Scientist: The target is a DUF6659 family protein from Nitrosopumilus sp.: MTVLHSSNLNRLEEECNTILENDKIKFVGVINSLGNLIAGGFRKGIVQVVTDEVQKMMYMQLKLDLNMRKEYDELFGSVNYVVSNRKNADKISIPIGTYMILVITETNFDHELTIKKITSTFKPILDNYT

The starting nanobody, numbered sequentially, is: QVQLQESGGGLVQAGGSLTLSCAVSGLTSSNYVMGWFRQAPGKEREFVAAIRWAVGSAYYTDSVKGRFTISRDNAKNTVFLQMNSLKPEDTAVYYCAARRSGYGYYYGSVEDVDYWGQGTQVTVSS

Backbone model:
Amino acid sequence: MTVLHSSNLNRLEEECNTILENDKIKFVGVINSLGNLIAGGFRKGIVQVVTDEVQKMMYMQLKLDLNMRKEYDELFGSVNYVVSNRKNADKISIPIGTYMILVITETNFDHELTIKKITSTFKPILDNYT
Amino acid sequence: QVQLQESGGGLVQAGGSLTLSCAVSGLTSSNYVMGWFRQAPGKEREFVAAIRWAVGSAYYTDSVKGRFTISRDNAKNTVFLQMNSLKPEDTAVYYCAARRSGYGYYYGSVEDVDYWGQGTQVTVSS
Repeated sequence: MTVLHSSNLNRLEEECNTILENDKIKFVGVINSLGNLIAGGFRKGIVQVVTDEVQKMMYMQLKLDLNMRKEYDELFGSVNYVVSNRKNADKISIPIGTYMILVITETNFDHELTIKKITSTFKPILDNYT
Repeated sequence: QVQLQESGGGLVQAGGSLTLSCAVSGLTSSNYVMGWFRQAPGKEREFVAAIRWAVGSAYYTDSVKGRFTISRDNAKNTVFLQMNSLKPEDTAVYYCAARRSGYGYYYGSVEDVDYWGQGTQVTVSS
């Protein structure tokens, strides 16, 4: 089982805070294989309308979706990200190793540059755990 | 409802060590960030250290890095602050704090804390 060192966890929190400086981003978080939020969260001032249990269930459902998509990796290559576009928000799921970066934004968010920045920022931090 | 009770404060000589404990009751989930703040006389309450209860990840203010260690024991519902190499500048009332972990954590922000303990005095003499 891979364990993140405390200095790397500080870095993840700081990078999540930097990403949240974009006022179109409502949430950025790092979710581990057990569905726990290990860094980040909602932008300050966002009212959470769901219970902690429902929120964890939503994380687990998104991770399961990413895992099920691996079935077609031989045909289409690995998943880079998944975007769920809804009337009121976009959700972006970015798999990195056994972790998932979840980003929640305003609807119809222009996500490509933000995904590239998140991937280049978080992948070096998360890949070093063997 | 969450309740926090600190213990372990006292008088210690500069260079010495002290361990603070915070007994935590009323947690209904593991989605909390636990932490320590301190307030010296005439000063504002300031952030010291935090730990995400569920995963044990920890964060520290710069002035205590390498000297202080925050930890938790889930079985005993207790948060600890091990303070080593103490300086007179560390003299303060130390407060245990809790907040829900569903937000990005902006360290040093007292207005984000949901629950406070009563405080325990730490005095470091020269």

Colleague: Every structure and outcome here is a computed prediction, with no experimental confirmation.

Scientist: In the binder's CDR3, G102 and Y105 make backbone hydrogen bonds with target F42 and N17, respectively. Quick sanity check on G102Y/Y105S: gain, loss, or wash?

Colleague: A predicted gain, so both carry forward. Y102 keeps its backbone bond, adds one to target V47 and packs against F42, Q48 and Q55, while S105 only grazes N17. The ring plausibly fills space that glycine leaves empty, though neither mutation is tested alone.

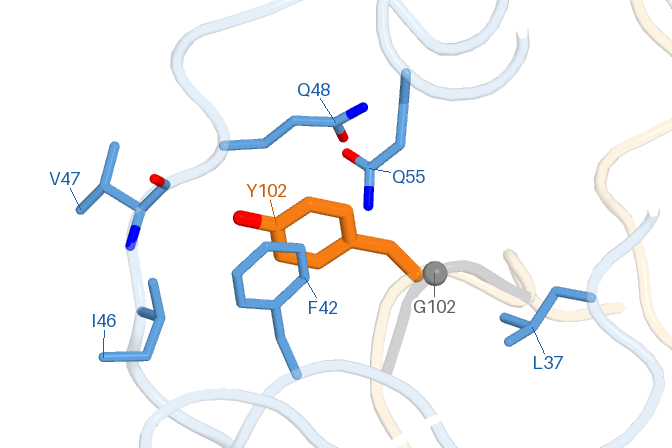
G102Y near target F42, Q48 and Q55, with the old side chain gray, the new one orange and target residues blue. These views use one predicted model apiece and draw its polar contacts as dashes; only those that persist from model to model count as bonds in the text.

Scientist: Besides Y102's contacts, CDR1's S29 hydrogen-bonds to target D52, and CDR2's S57 touches target L9. Is S29N/S57T/Y102N likely to strengthen binding?

Colleague: No, it probably weakens it. N29 loses contact, and N102 gives up packing on target F42 and Q55. New hydrogen bonds from T57 and N102 apparently don't compensate.

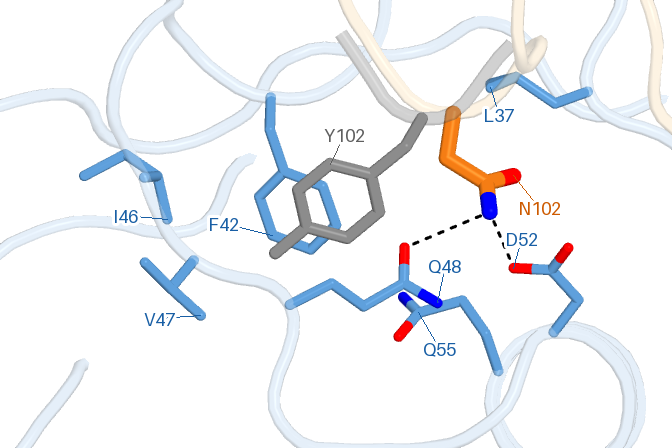
Y102N near target F42, Q48, D52 and Q55.

Scientist: CDR2's R52 forms a salt bridge with target E13 and bonds to the I38 and G40 backbone. CDR3's Y107 bonds to target N17. Up, down, or flat: binding after R52W/Y107R?

Colleague: Far down in the prediction, with no reliable binding arrangement. Tryptophan cannot reproduce arginine's charge or spread of hydrogen bonds, though Y107R may contribute too.

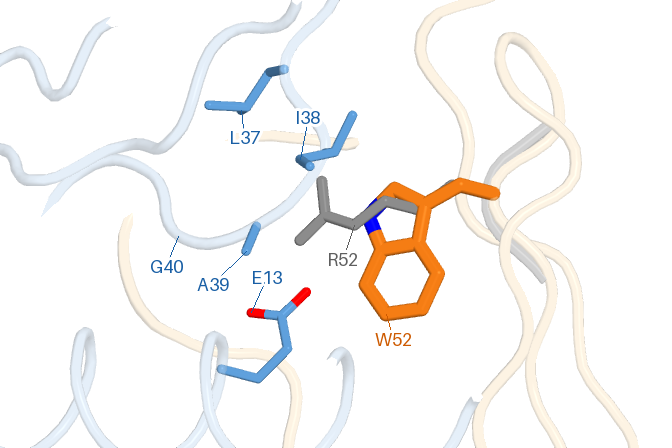
R52W, overlaid on the earlier pose, near target E13, I38 and G40.

Scientist: Binder S57 rests against target L9. Would the S57M variant bind better or worse than the best design so far?

Colleague: Much worse, as modelled, and its placement is uncertain. Methionine seems a reasonable neighbor for leucine, so the contacts don't explain this.

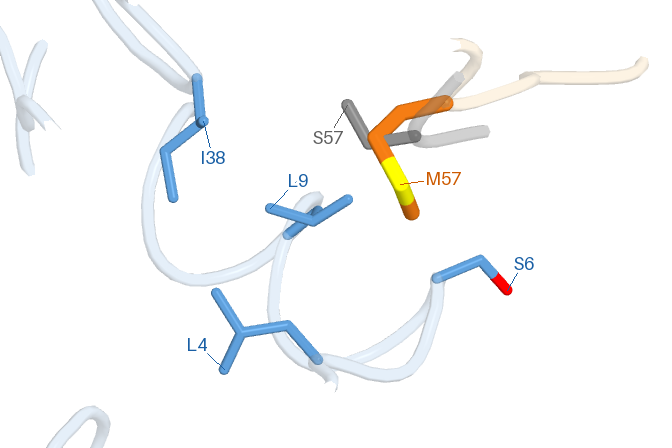
S57M near target L4, S6, L9 and I38.

Scientist: CDR1's S30 has no steady partner, CDR2's Y59 touches target N10, and Y107 contacts target N17. S30D/Y59R/Y107N: gain, loss, or wash?

Colleague: A computed gain, and all three stay. R59 reaches both target L9 and N10, while D30 and N107 make no stable contact. Binder Y106 also picks up target E14. Arginine may suit this acidic helix, but its share is unclear.

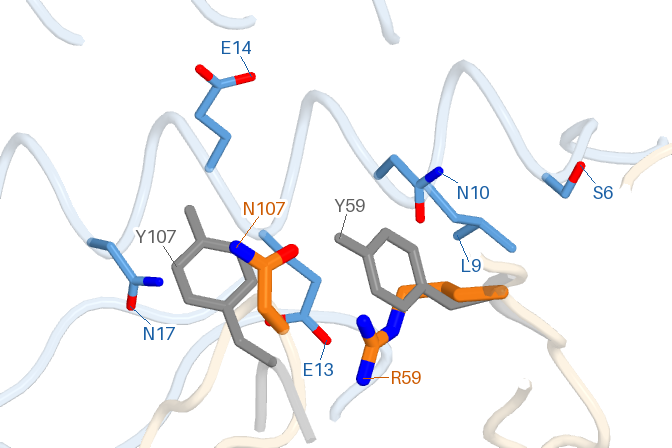
Y59R/Y107N near target L9, N10, E13 and N17.

Scientist: CDR3's R100 hydrogen-bonds to target Q48 and forms a salt bridge with D52. Is R100Y likely to strengthen binding?

Colleague: No, it is predicted to weaken it. Tyrosine hydrogen-bonds to both, but the charge pairing is gone, and binder Y106 slips off target E13 and E14. A positive charge seems valuable here.

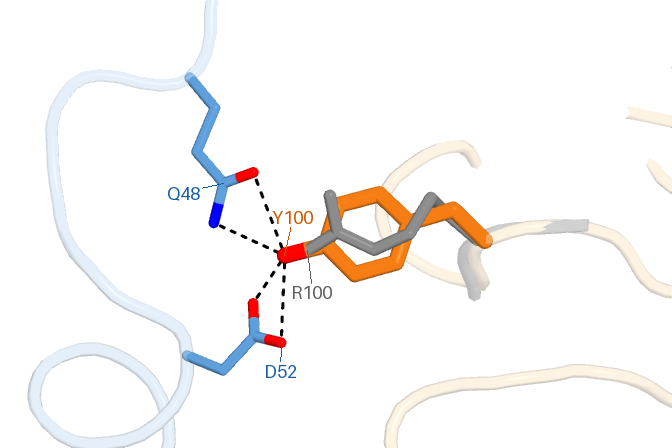
R100Y near target Q48 and D52.

Scientist: CDR3's Y106 lies against target E13, E14 and N17. Up, down, or flat after Y106L?

Colleague: Predicted binding goes down. Leucine holds no steady contact, and binder Y60 loses its packing on target S6. Tyrosine's reach and hydroxyl probably suit this polar surface better.

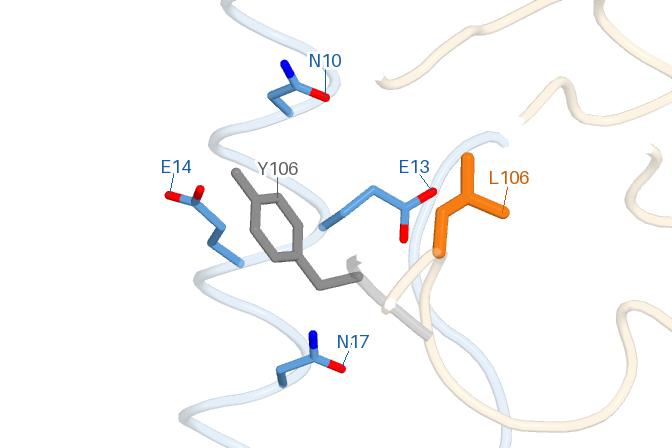
Y106L near target E13, E14 and N17.

Scientist: Binder R59 packs against target L9 and N10, and S105 grazes E13 and N17. Would R59K/S105F bind better or worse?

Colleague: Worse, by prediction. K59 touches only N10. F105 packs against E13, but binder Y106 loses that contact, so the rings may compete. Either mutation could be responsible.

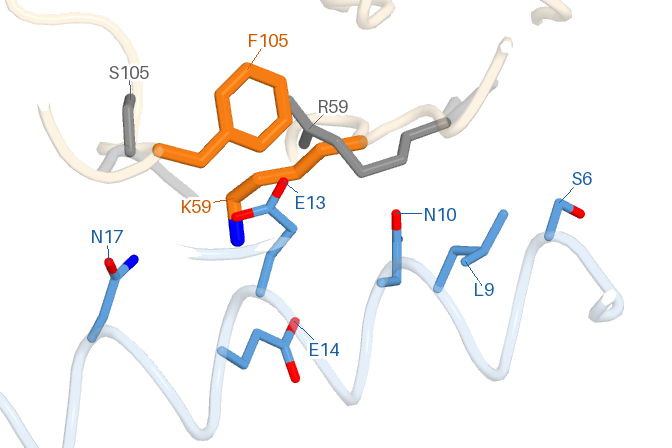
R59K/S105F near target L9, N10, E13 and N17.

Scientist: Binder S29 and R100 both engage target D52, and S57 touches L9. Quick check on S29D/S57N/R100H: gain, loss, or wash?

Colleague: A large predicted loss, with no dependable pose. Adding a negative charge near target D52 while removing a positive one could be the cause, although S57N may matter too.

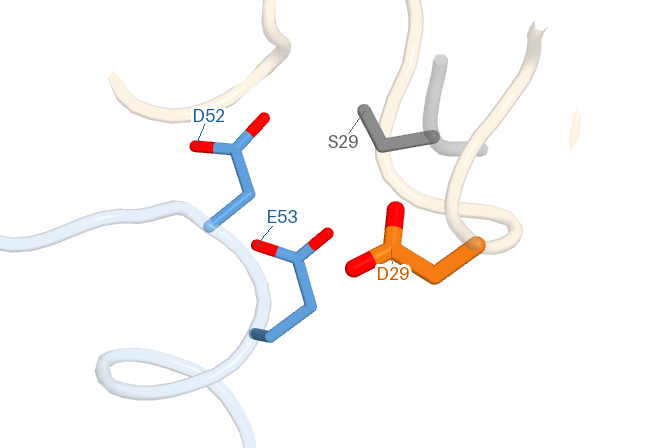
S29D near target D52 and E53.

Scientist: CDR2's V55 sits against target N36 and I38, and Y106 against E13, E14 and N17. Is V55Y/Y106H likely to strengthen binding?

Colleague: No, it probably weakens it greatly. Yet both keep their partners and add hydrogen bonds, Y55 to target I38's backbone and H106 to N17. The contacts don't account for the drop.

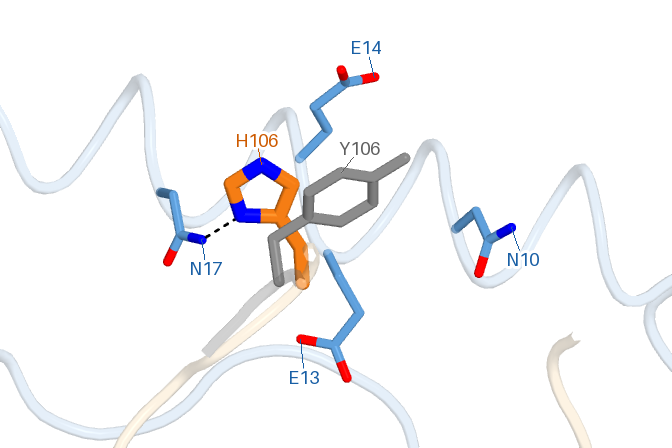
Y106H near target E13, E14 and N17.

Scientist: Binder R52 holds target E13, I38, A39 and G40, while nearby A54 has no steady partner. Up, down, or flat after R52Y/A54Y?

Colleague: Sharply down, computationally, and the binder cannot be placed with confidence. Losing the salt bridge is a likely cause, and two added rings might crowd the loop.

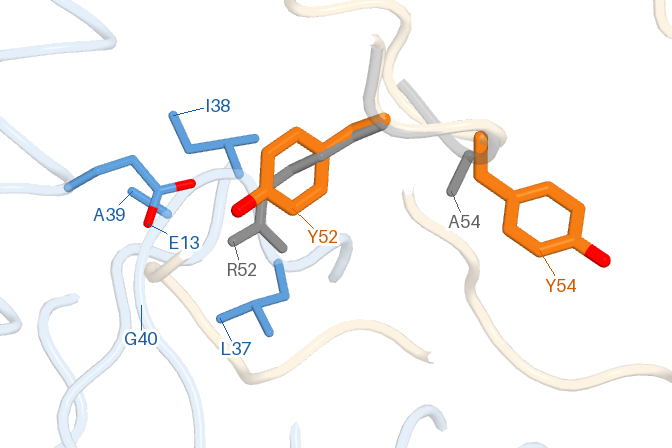
R52Y/A54Y, overlaid on the earlier pose, near target E13, I38 and G40.

Scientist: Binder S57 touches target L9, and Y102 packs against F42, Q48 and Q55. Would S57T/Y102H bind better or worse?

Colleague: It is predicted to bind far worse. Both keep their partners, but binder R100 loses its bond to target Q48, and Y103 leaves R43 and K44. The earlier variant with S57T and Y102N shares those losses, so either position might unsettle CDR3.

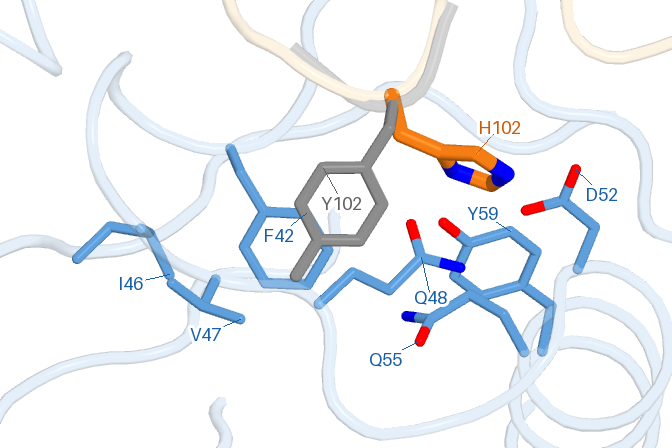
Y102H near target F42, Q48 and Q55.

Scientist: Next to Y102, binder Y103 packs against target F42, R43 and K44 and bonds to I46's backbone. Y102Q/Y103I: gain, loss, or wash?

Colleague: A modelled loss. Q102 keeps its backbone bond but shifts toward the target's D52 and Y59, while I103 only brushes F42 and Q48. This suggests that aromatic packing around F42 matters.

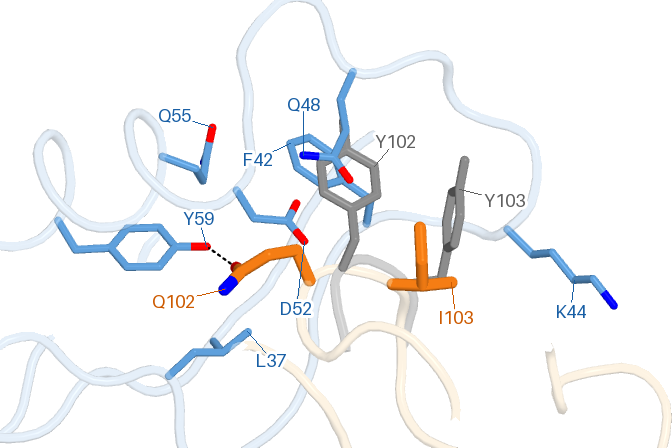
Y102Q/Y103I near target F42, K44, Q48, D52 and Y59.

Scientist: Binder R52 and Y106 both contact target E13, among their other partners. Is R52T/Y106L likely to strengthen binding?

Colleague: No, it probably weakens it severely, and no trustworthy pose emerges. Y106L alone costs less, which implicates R52T. Threonine is uncharged and likely too short to span target E13 and G40.

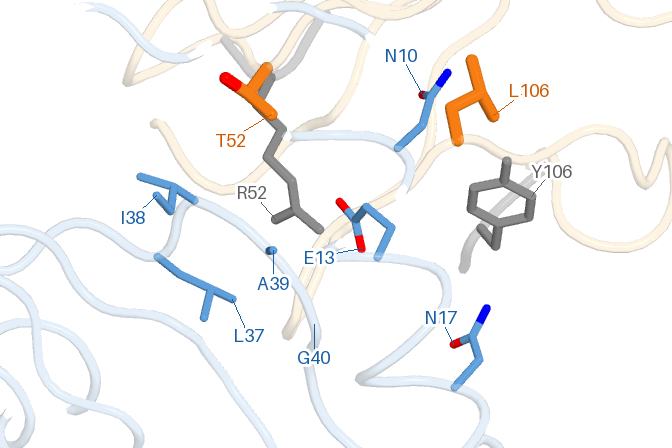
R52T/Y106L, overlaid on the earlier pose, near target E13, N17, I38 and G40.

Scientist: Binder R52 pairs with target E13, R59 touches L9 and N10, and CDR3's S101 skims L37 and G40. Up, down, or flat after R52S/R59F/S101N?

Colleague: Predicted binding falls steeply, with no settled pose. Every variant replacing R52 behaves this way, which points to that arginine, although each carries other mutations too.

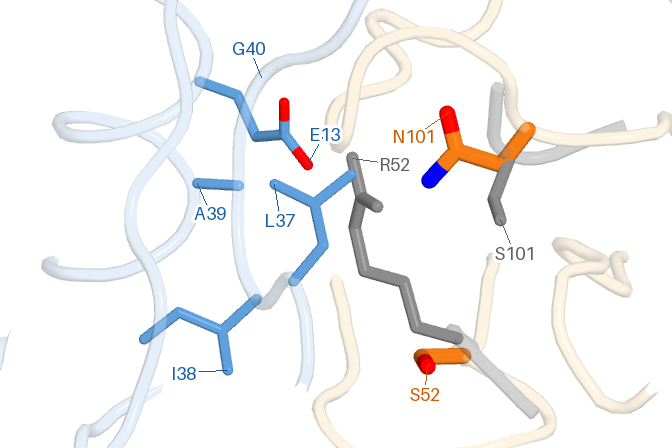
R52S/S101N, overlaid on the earlier pose, near target E13, L37 and G40.

Scientist: CDR2's A58 makes only glancing contact with target S6 and L9. Would A58G bind better or worse than the best design so far?

Colleague: Better, in the prediction, so it is kept. Glycine's contact is just as faint, and binder S29 and V55 lose packing on target D52 and N36, respectively. The contacts offer no explanation, though added backbone freedom might help.

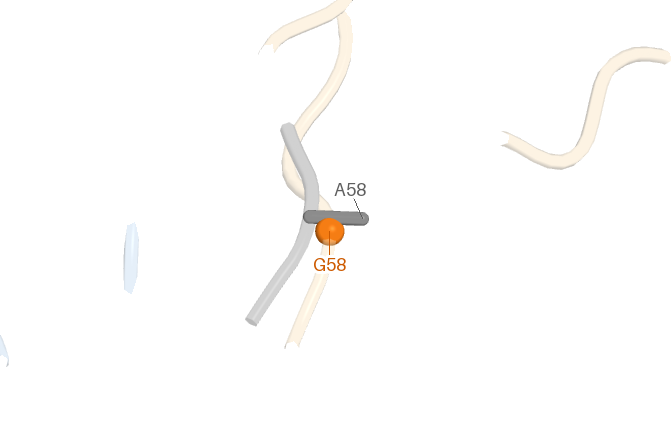
A58G, with no target residue close enough to be drawn.

Scientist: Binder S29 now just grazes target D52 and E53, and S57 grazes V3 and L9. S29R/S57M: gain, loss, or wash?

Colleague: A predicted gain, and both are kept. M57 packs against target L4 and L9, binder R59 adds a hydrogen bond to N10, and R29 has no steady partner. Since S57M alone fares badly in an earlier design, its effect seems to depend on context, perhaps the neighboring G58. R29 might also contribute through long-range attraction.

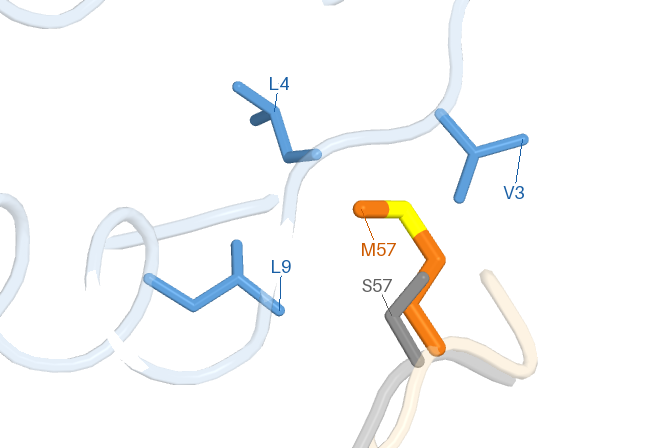
S57M near target V3, L4 and L9.

Scientist: Which design is best overall?

Colleague: That one, with a confidently modelled interface and far better predicted binding than the start. It carries S29R/S30D/S57M/A58G/Y59R/G102Y/Y105S/Y107N: QVQLQESGGGLVQAGGSLTLSCAVSGLTRDNYVMGWFRQAPGKEREFVAAIRWAVGMGRYTDSVKGRFTISRDNAKNTVFLQMNSLKPEDTAVYYCAARRSYYGSYNGSVEDVDYWGQGTQVTVSS

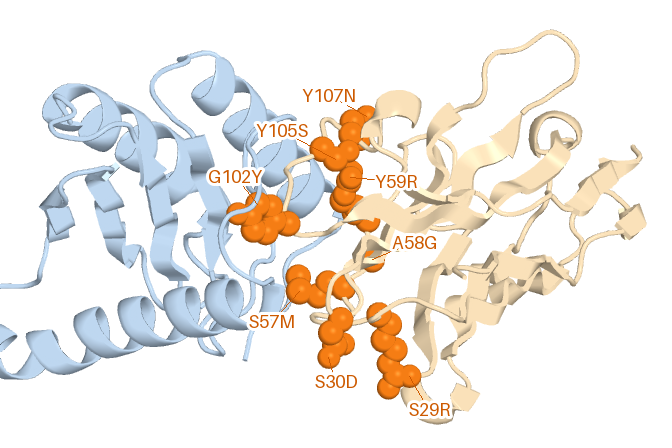
The final complex, with the target pale blue, the binder pale orange and side chains that differ from the start as orange spheres.

Scientist: What does this target want from a binder?

Colleague: The predictions favor arginine at binder 52 and 100, pairing with target E13 and D52. They favor tyrosines at 102 and 103 around target F42, where binder 102 and 104 also make backbone hydrogen bonds, and tyrosine at 106 against the helix bearing N17. At the target's L4, L9 and N10, they favor binder M57, G58 and R59 together, with methionine helpful only in context, if it is the cause at all.

They argue against removing those arginines, swapping the tyrosines for smaller side chains and, more tentatively, putting an acid at binder 29 or a ring at 55. Extra hydrogen bonds alone are no assurance of stronger predicted binding.